# Editing an antibody Fv against the ribonuclease P protein component

The site on the ribonuclease P protein component from Rhodospirillales posed a mixed chemical problem. Hydrophobic side chains lay among lysines, arginines and a few acidic groups, so a binder had to cover nonpolar surface without leaving buried charges unpaired.

Target sequence: MPANFQSGVAILSSLVFRNHKISIPRLKRRKCFVRIARHGKKYATPSVVLQAWQRTNVTEKNADEEKTRLASSPRIGYTVTRKVGNAVTRNRVKRRLRAAADQVMLRYARLNTDFVLIGRAGTINRPFEKVVADLKSALIKLNCHRD

Starting Fv: VH: QVQLQQSDAELVKPGASVKISCKASGYNLIFNHIHWVKQKPEQGLEWIGYIFPPNGYTKYNEKFKGKATLTADKSSSTAYMQLNSLTSEDSAVYFCKMNDPLYWGQGTTLTVSS VL: DIVMTQSQKFMSTSLGNRVSVTCKASQNVLYYLAWFQQKPGQSPKTLIYSATNRASGVPDRFTGSGSGTDFTLTINNVQSEDLAEYFCQQFYSLSETFGGGTKLEIK

Backbone model:
């Protein structure tokens, strides 16, 4: 079942991401998740808990524009606790959060910031557009949206 | 079919206030940022601000702080812009718009006449 | 603020010609750039989104190119109905900004 498909409707954030192969760096190491949980800010919504931690970047002299953009890019980690359900359920929640982050984070998230999206039971059945809105709301509430 | 339908043209006196509406139909787009734009024939397009209806957050172009107030009613999928203390400089066409997906309202012409 | 500059306010061309409208951003906006056509008394019509993608129903003779800070709208085989004003807009920032517009005259 195609998610977010609608005939004649252009979702600009998704199209830029998809059509131009721009990707968001992913956080994978446990120490990064621990650092963000310990030192970052967080905000809970019905479908996601968002944690944020502002990095300090050192821009290298003579770095080209693409390397500077990648160094300053938001980086995104995903986690879902075992309380949410079995492995199949948790993987579905992670997929929904990744799809929402693909629409939201490259355009709307503050630069030089690490984020963790924590899945909840509410992620499972909440309409996708509301998952996207929850993520945007969390960015606003943490003062991590890009104005 | 997705549309942003704005309220009818207004003719108002200086010093009055006006409230322009923008209703999303065919798709509930009020879960995204709603932007407002002013256009005068010789001054191009000016961004006024946005509202994010799910939590009511607003951001204004500094030029329009105190002039414009943005609100939304999620239950009716309608955004509003109120313009206060109207002068002839406020005579313009006003658009609502959004970017995800990219749609413009049809525009609302405001004429402030002495 | 991200300043969008369209250096040519007016352009004049003949039917069948190729014309290019340029737009420069004051900082990197990646591919978050749209082009609009506006005829007198009408709302803007989307021509190009994501810098290069034609909107539904827009003729093939309209193409968008560029990324980052330098963007071009190219109109091939100009037709009489292309008499309009053309604007760029960045949507990288939530504080959106517009180019000053380029009015195309057709002779």
């Amino acid at each position: 079942m195609p998610a977010n498909f609608q005939s004649g409707v252009a979702i600009l954030s998704s199209l830029v991401f998809r059509n131009h192969k721009i990707s968001i760096p992913r956080l994978k190491r446990r120490k990064c998740f621990v650092r963000i949980a310990r030192h970052g800010k967080k905000y809970a919504t019905p479908s996601v808990v968002l944690q944020a931690w502002q990095r300090t970047n050192v821009t290298e002299k003579n770095a080209d524009e693409e390397k500077t953009r990648l160094a300053s890019s938001p980086r995104i980690g995903y986690t879902v606790t075992r309380k949410v359900g079995n492995a199949v359920t948790r993987n579905r929640v992670k997929r929904r959060l990744r799809a929402a982050a693909d629409q939201v984070m490259l355009r709307y998230a503050r630069l030089n910031t690490d984020f963790v999206l924590i899945g909840r039971a509410g992620t499972i059945n909440r309409p996708f557009e509301k998952v996207v809105a929850d993520l945007k709301s969390a960015l606003i509430k943490l003062n991590c949206h890009r104005d | 079919q997705v549309q942003l339908q704005q309220s009818d043209a207004e003719l108002v006196k200086p010093g009055a206030s006006v409230k322009i509406s923008c209703k999303a139909s065919g798709y509930n787009l009020i879960f995204n940022h709603i932007h407002w734009v002013k256009q005068k024939p010789e001054q191009g397009l000016e961004w006024i601000g946005y509202i994010f209806p799910p939590n009511g957050y607003t951001k204004y172009n500094e030029k329009f702080k105190g002039k414009a107030t943005l609100t939304a009613d999620k239950s009716s999928s309608t955004a509003y812009m109120q313009l206060n203390s109207l002068t002839s400089e406020d005579s313009a066409v006003y658009f609502c718009k959004m970017n995800d997906p990219l749609y413009w309202g049809q525009g609302t012409t405001l004429t402030v006449s002495s | 603020d991200i300043v969008m500059t369209q250096s040519q306010k007016f352009m004049s061309t003949s039917l069948g010609n190729r014309v290019s409208v340029t737009c420069k951003a004051s900082q990197n906006v990646l591919y978050y750039l749209a082009w609009f056509q506006q005829k007198p008394g009408q709302s803007p019509k989307t021509l190009i989104y994501s810098a290069t993608n034609r909107a539904s129903g827009v003729p093939d003779r309209f193409t968008g190119s560029g990324s980052g800070t330098d963007f071009t709208l190219t109109i091939n085989n100009v037709q009489s109905e292309d008499l309009a004003e053309y604007f760029c807009q960045q949507f990288y920032s939530l504080s959106e900004t517009f180019g000053g517009g380029t009015k195309l005259e057709i002779k």

All structures and binding outcomes described here were computed, and none was measured. Numbering is sequential along each chain. Binder residues are marked heavy or light, and all others belong to the target. Each candidate was compared with the reference, the best design up to that point.

## Heavy phenylalanine 31 to tyrosine, asparagine 32 to histidine and asparagine 55 to alanine

This candidate far outperformed the starting design in silico and became the reference. In the first heavy loop, heavy Tyr31 kept its packing against Lys130 and added a hydrogen bond to it, while heavy His32 gave up the asparagine's bond to Lys136. In the second, heavy Ala55 settled against Ser137 and Ile140, which asparagine had only grazed. A nonpolar group plausibly suited Ile140, but no edit could be credited alone.

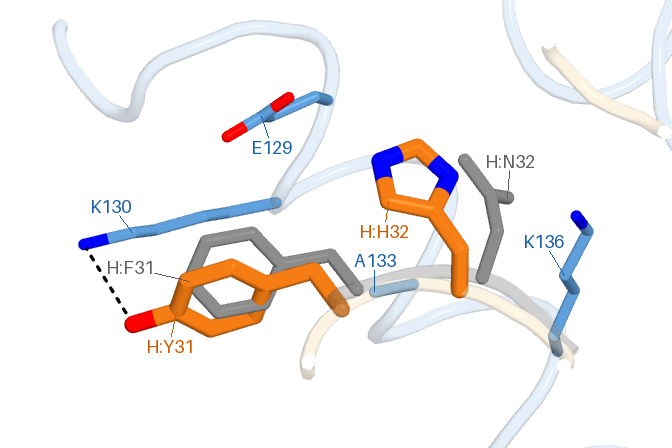
Heavy phenylalanine 31 to tyrosine and asparagine 32 to histidine near Glu129, Lys130 and Lys136, with old side chains gray, new ones orange and target residues blue. The close-ups each come from a single predicted structure, whose polar contacts are dashed; the description keeps to bonds found in a majority of the models.

## Heavy tyrosine 57 to histidine, lysine 59 to glutamate and proline 101 to alanine; light tyrosine 92 to tryptophan

Predicted binding was sharply reduced, and the reference stood. Heavy Glu59 replaced a salt bridge to Asp147 with a presumably repulsive like charge. Heavy His57 lacked the tyrosine's hydrogen bonds to His145 and Asp147, and heavy Ala101 lost contact with Leu12. The pose shifted, with light Trp92 lying against Leu111 and Arg146.

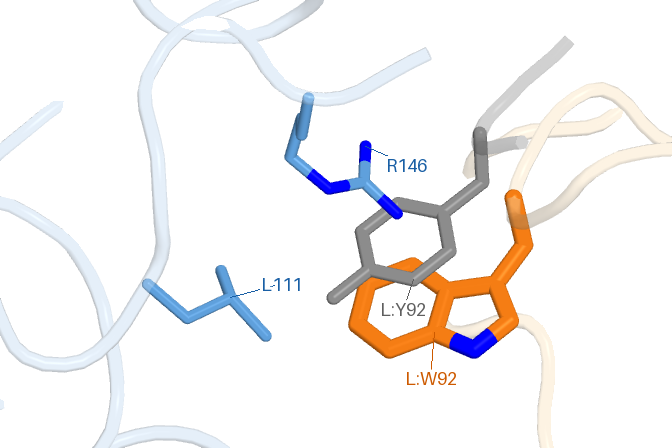
Light tyrosine 92 to tryptophan near Leu111 and Arg146, overlaid in the new pose.

## Heavy phenylalanine 52 to leucine, aspartate 100 to tyrosine and tyrosine 103 to proline; light tyrosine 92 to glutamine

The candidate underperformed badly in silico and was dropped. No reliable complex emerged, so its contacts were unknown. The edits removed the heavy Phe52 ring, which had covered Ala133, Lys136, Ser137 and Ile140 on one helix, and the heavy Asp100 charge, which had paired with Arg107.

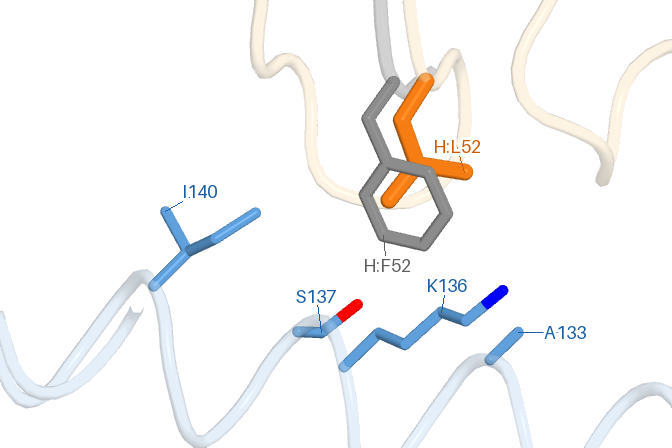
Heavy phenylalanine 52 to leucine near Ala133 and Ile140, overlaid in the reference pose.

## Heavy tyrosine 31 to histidine and tyrosine 57 to leucine; light phenylalanine 91 to leucine

These edits were expected to reduce affinity and were not kept. Heavy His31 still touched Lys130 and heavy Leu57 still touched Ile140, but both tyrosines' hydrogen bonds vanished, suggesting that packing alone was a poor substitute. Light Leu91 preserved a backbone hydrogen bond with Arg107.

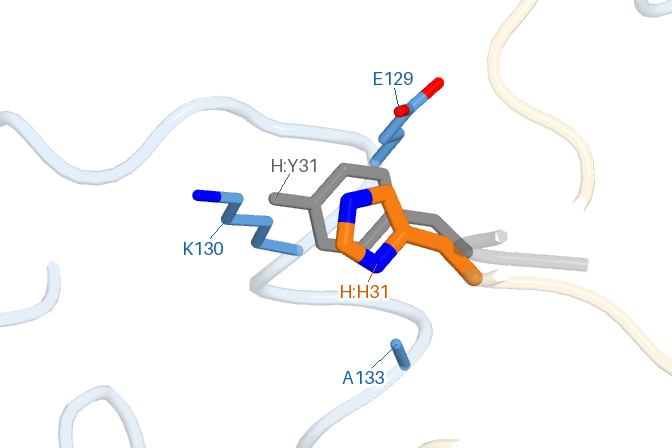
Heavy tyrosine 31 to histidine near Glu129, Lys130 and Ala133.

## Heavy phenylalanine 52 to tryptophan, alanine 55 to leucine and aspartate 100 to histidine; light serine 50 to aspartate

Predicted binding fell steeply, leaving the reference in place. Heavy Trp52 gained a hydrogen bond to Ser137, and heavy Leu55 reached Lys141. However, heavy His100 offered Arg107 only a hydrogen bond in place of a salt bridge, and heavy Lys59 lost its bridge to Asp147. The missing ion pairs may have outweighed the new contacts.

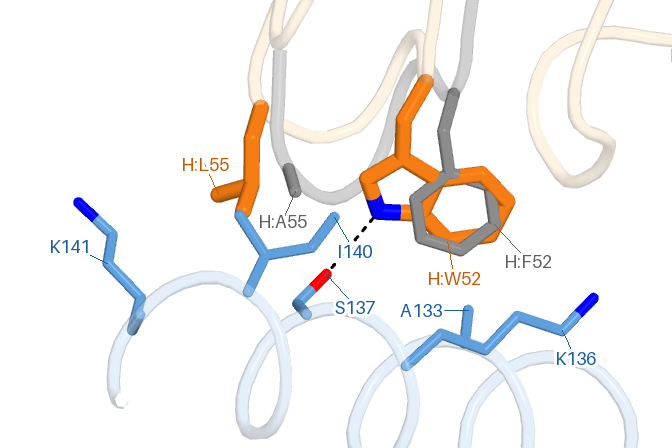
Heavy phenylalanine 52 to tryptophan and alanine 55 to leucine near Ser137, Ile140 and Lys141.

## Heavy tyrosine 31 to phenylalanine, histidine 32 to isoleucine and aspartate 100 to tyrosine

This combination greatly underperformed in silico and was set aside. Its placement was uncertain, but heavy Phe31 lacked a hydroxyl for Lys130 and heavy Tyr100 lacked a charge for Arg107, either of which could have mattered.

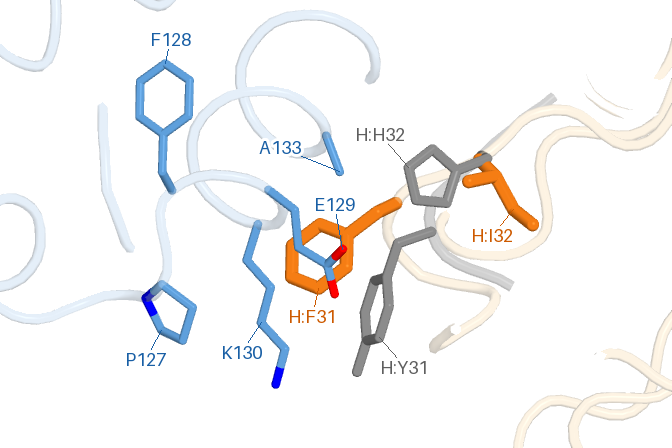
Heavy tyrosine 31 to phenylalanine and histidine 32 to isoleucine near Glu129 and Lys130, overlaid in the reference pose.

## Heavy histidine 33 to aspartate and alanine 55 to valine; light phenylalanine 91 to tyrosine and serine 95 to arginine

Predicted binding was improved, and all four edits entered the new reference. Heavy Asp33 formed a salt bridge with Lys136, where histidine had merely packed. Heavy Val55 extended the alanine's contacts to Lys141. In the third light loop, light Arg95 rested against Asp147, which serine had scarcely reached, and light Tyr91 kept the backbone bond with Arg107. Better charge matching and fuller packing may together have offset heavy Tyr57's lost contacts with His145.

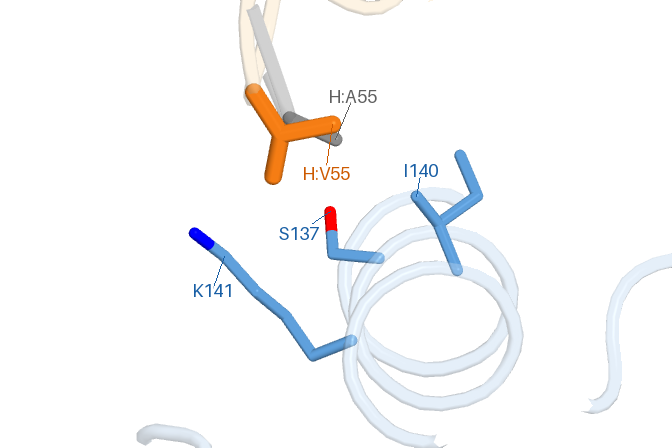
Heavy alanine 55 to valine near Ser137, Ile140 and Lys141.

## Heavy histidine 32 to arginine and phenylalanine 52 to glutamate; light tyrosine 32 to glutamine and serine 50 to leucine

A large loss of affinity was predicted, so the reference held. There, heavy His32 hydrogen-bonded to Glu129 and light Tyr32 lay against Arg107. The candidate had no dependable pose, though burying heavy Glu52 beside Ala133 and Ile140 would probably have been costly.

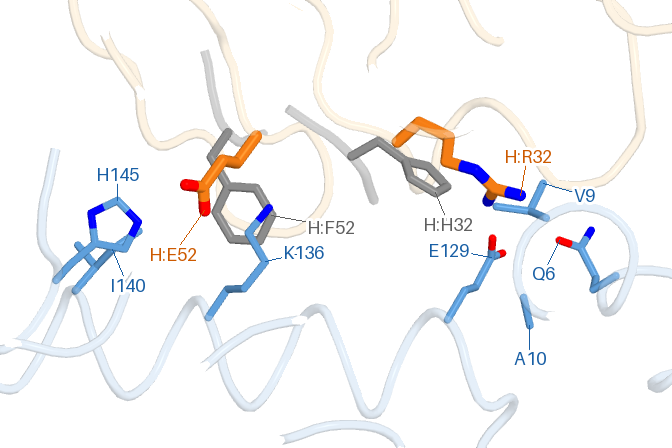
Heavy phenylalanine 52 to glutamate and histidine 32 to arginine near Glu129, Lys136 and Ile140, overlaid in the reference pose.

## Heavy aspartate 33 to glutamate and phenylalanine 52 to glutamine; light tyrosine 49 and serine 50 to arginine

The candidate underperformed by a wide margin in silico and was discarded. It could not be placed reliably. Heavy Glu33 retained the charge that had paired with Lys136, but heavy Gln52 gave up the ring, and light Arg50 put a charge where serine had touched nonpolar Val16. Both were plausible liabilities.

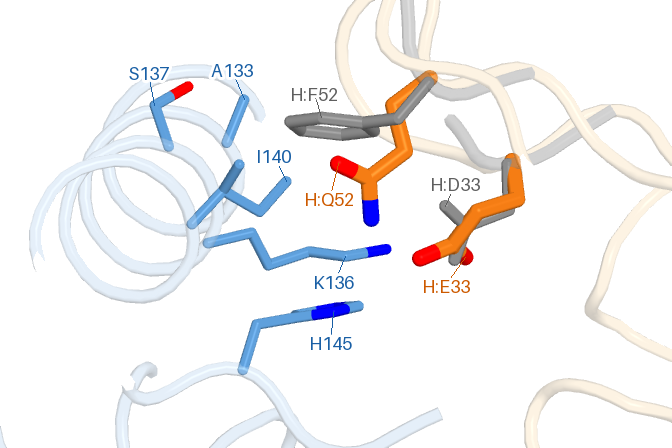
Heavy phenylalanine 52 to glutamine and aspartate 33 to glutamate near Lys136 and Ile140, overlaid in the reference pose.

## Heavy tyrosine 50 to glycine and tyrosine 57 to aspartate; light asparagine 53 to glycine

Predicted binding was greatly reduced, and nothing was carried forward. Both tyrosines had hydrogen-bonded to Asp147. Without a trustworthy structure, the cost of removing those donors and bringing in another acid could only be inferred.

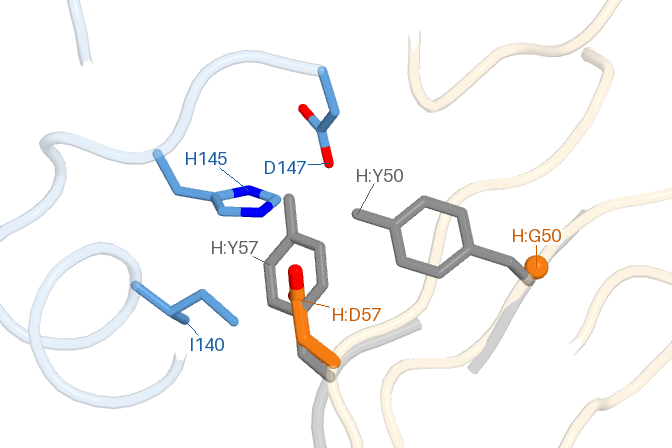
Heavy tyrosine 57 to aspartate and tyrosine 50 to glycine near Ile140 and Asp147, overlaid in the reference pose.

## Heavy valine 55 to tyrosine; light tyrosine 31 to serine, tyrosine 92 to phenylalanine and leucine 94 to tyrosine

These edits were expected to reduce affinity severely and were dropped. The pose was unresolved. Light Phe92 had no hydroxyl to offer Arg146, and the new tyrosines may have crowded sites where heavy Val55 had met Ile140 and light Leu94 had met Tyr108.

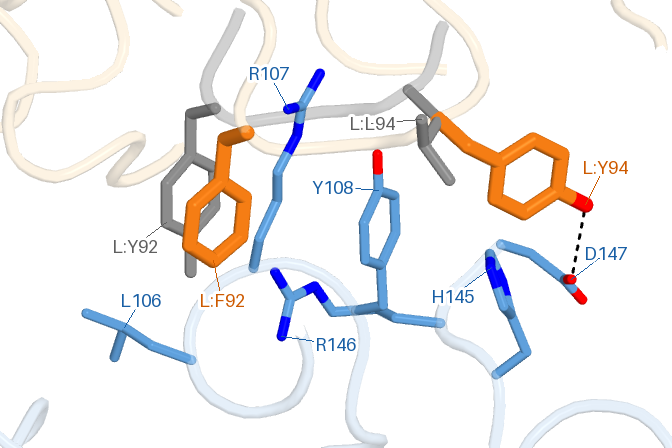
Light leucine 94 to tyrosine and tyrosine 92 to phenylalanine near Arg107, Tyr108 and Arg146.

## Heavy histidine 32 to tyrosine and glycine 56 to aspartate; light tyrosine 31 to alanine

Predicted binding was essentially unchanged, and the reference stayed. Heavy Tyr32 lost the bond to Glu129, light Ala31 lost the packing against His20 and Ile22, and heavy position 56 still made no stable contact. The lost interactions were perhaps dispensable, or offset by light Tyr32 newly touching Phe17.

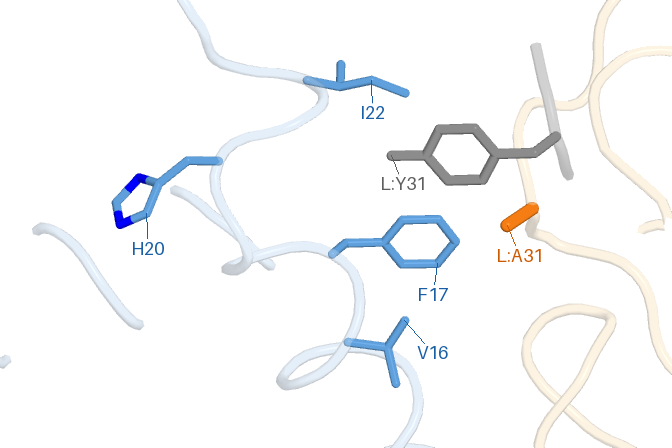
Light tyrosine 31 to alanine near Phe17, His20 and Ile22.

## Heavy phenylalanine 52 to arginine, aspartate 100 to serine and proline 101 to isoleucine; light tyrosine 32 to glutamine

In silico, this candidate greatly underperformed the reference, which was retained. No convincing complex was obtained. Heavy Asp100 had by then only brushed Ser13, so likelier causes were the lost rings of heavy Phe52 against Ile140, heavy Pro101 against Val9 and light Tyr32 against Arg107.

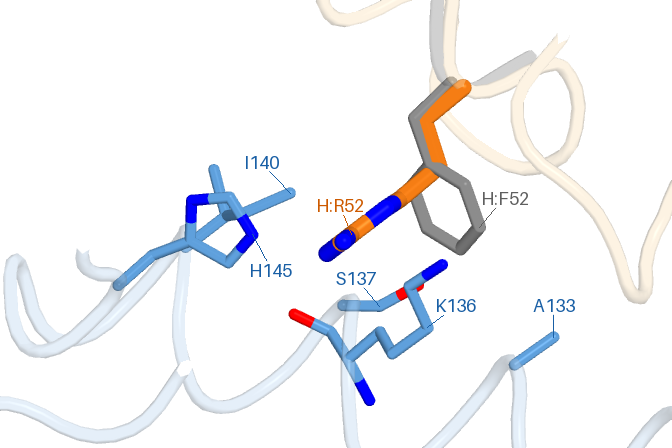
Heavy phenylalanine 52 to arginine near Lys136 and Ile140, overlaid in the reference pose.

## Heavy tyrosine 50 to glycine, phenylalanine 52 to aspartate and tyrosine 57 to tryptophan

Predicted binding dropped far below the reference, and the edits were not adopted. The new contacts could not be established, but the second heavy loop had lost its helix-covering phenyl ring and both hydroxyl partners for Asp147, which tryptophan apparently could not make good.

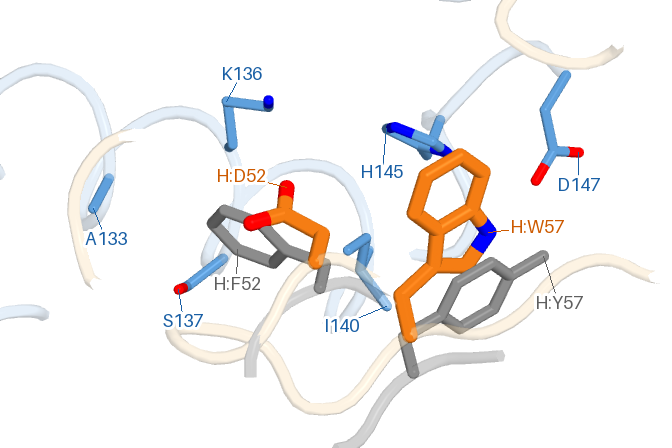
Heavy phenylalanine 52 to aspartate and tyrosine 57 to tryptophan near Ile140 and Asp147, overlaid in the reference pose.

## Heavy proline 54 to alanine; light tyrosine 31 to isoleucine and tyrosine 92 to arginine

The edits were expected to reduce affinity, and the reference stood. Light Arg92 set a positive charge beside Arg146, the tyrosine's former hydrogen-bond partner, and repulsion may have contributed. The pose moved, heavy Tyr57 left Asp147, and light Ile31 made no lasting contact. Heavy position 54 remained peripheral.

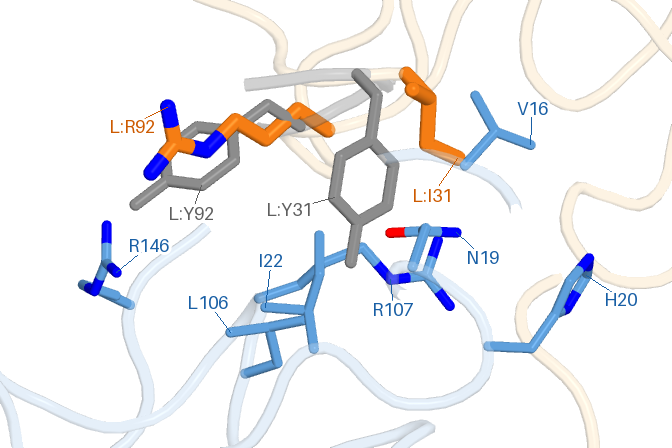
Light tyrosine 31 to isoleucine and tyrosine 92 to arginine near His20, Ile22 and Arg146.

## The resulting design

The best design overall was the seventh candidate, which far outperformed the start in silico and had a confidently predicted interface. It carried heavy Tyr31, His32, Asp33 and Val55, with light Tyr91 and Arg95.

Final Fv: VH: QVQLQQSDAELVKPGASVKISCKASGYNLIYHDIHWVKQKPEQGLEWIGYIFPPVGYTKYNEKFKGKATLTADKSSSTAYMQLNSLTSEDSAVYFCKMNDPLYWGQGTTLTVSS VL: DIVMTQSQKFMSTSLGNRVSVTCKASQNVLYYLAWFQQKPGQSPKTLIYSATNRASGVPDRFTGSGSGTDFTLTINNVQSEDLAEYFCQQYYSLRETFGGGTKLEIK

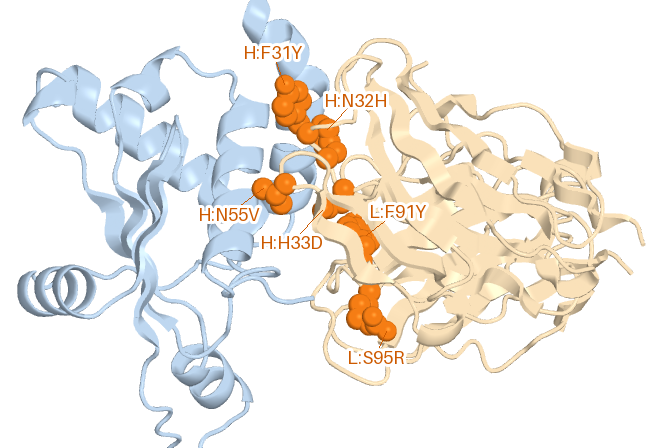
The final complex, with the target pale blue, the binder pale orange and side chains that differ from the start as orange spheres.

## What the predictions favored

Because edits always came in groups, these preferences were inferences. Along the helix from Glu129 to Lys141, the predictions favored phenylalanine at heavy 52, a compact nonpolar side chain at heavy 55, tyrosine at heavy 31 and aspartate at heavy 33 facing Lys136. Around Asp147 they favored hydrogen-bonding tyrosines at heavy 50 and 57, with positive charges at heavy 59 and light 95. Tyrosines at light 32 and 92 suited Arg107, the latter also bonding to Arg146. Heavy 32 and light 31 appeared more tolerant.

The predictions argued against replacing heavy Phe52, heavy Tyr57 or light Tyr92, since every candidate that did so underperformed, even with another aromatic residue. They also disfavored an acid beside Asp147 or a base beside Arg146.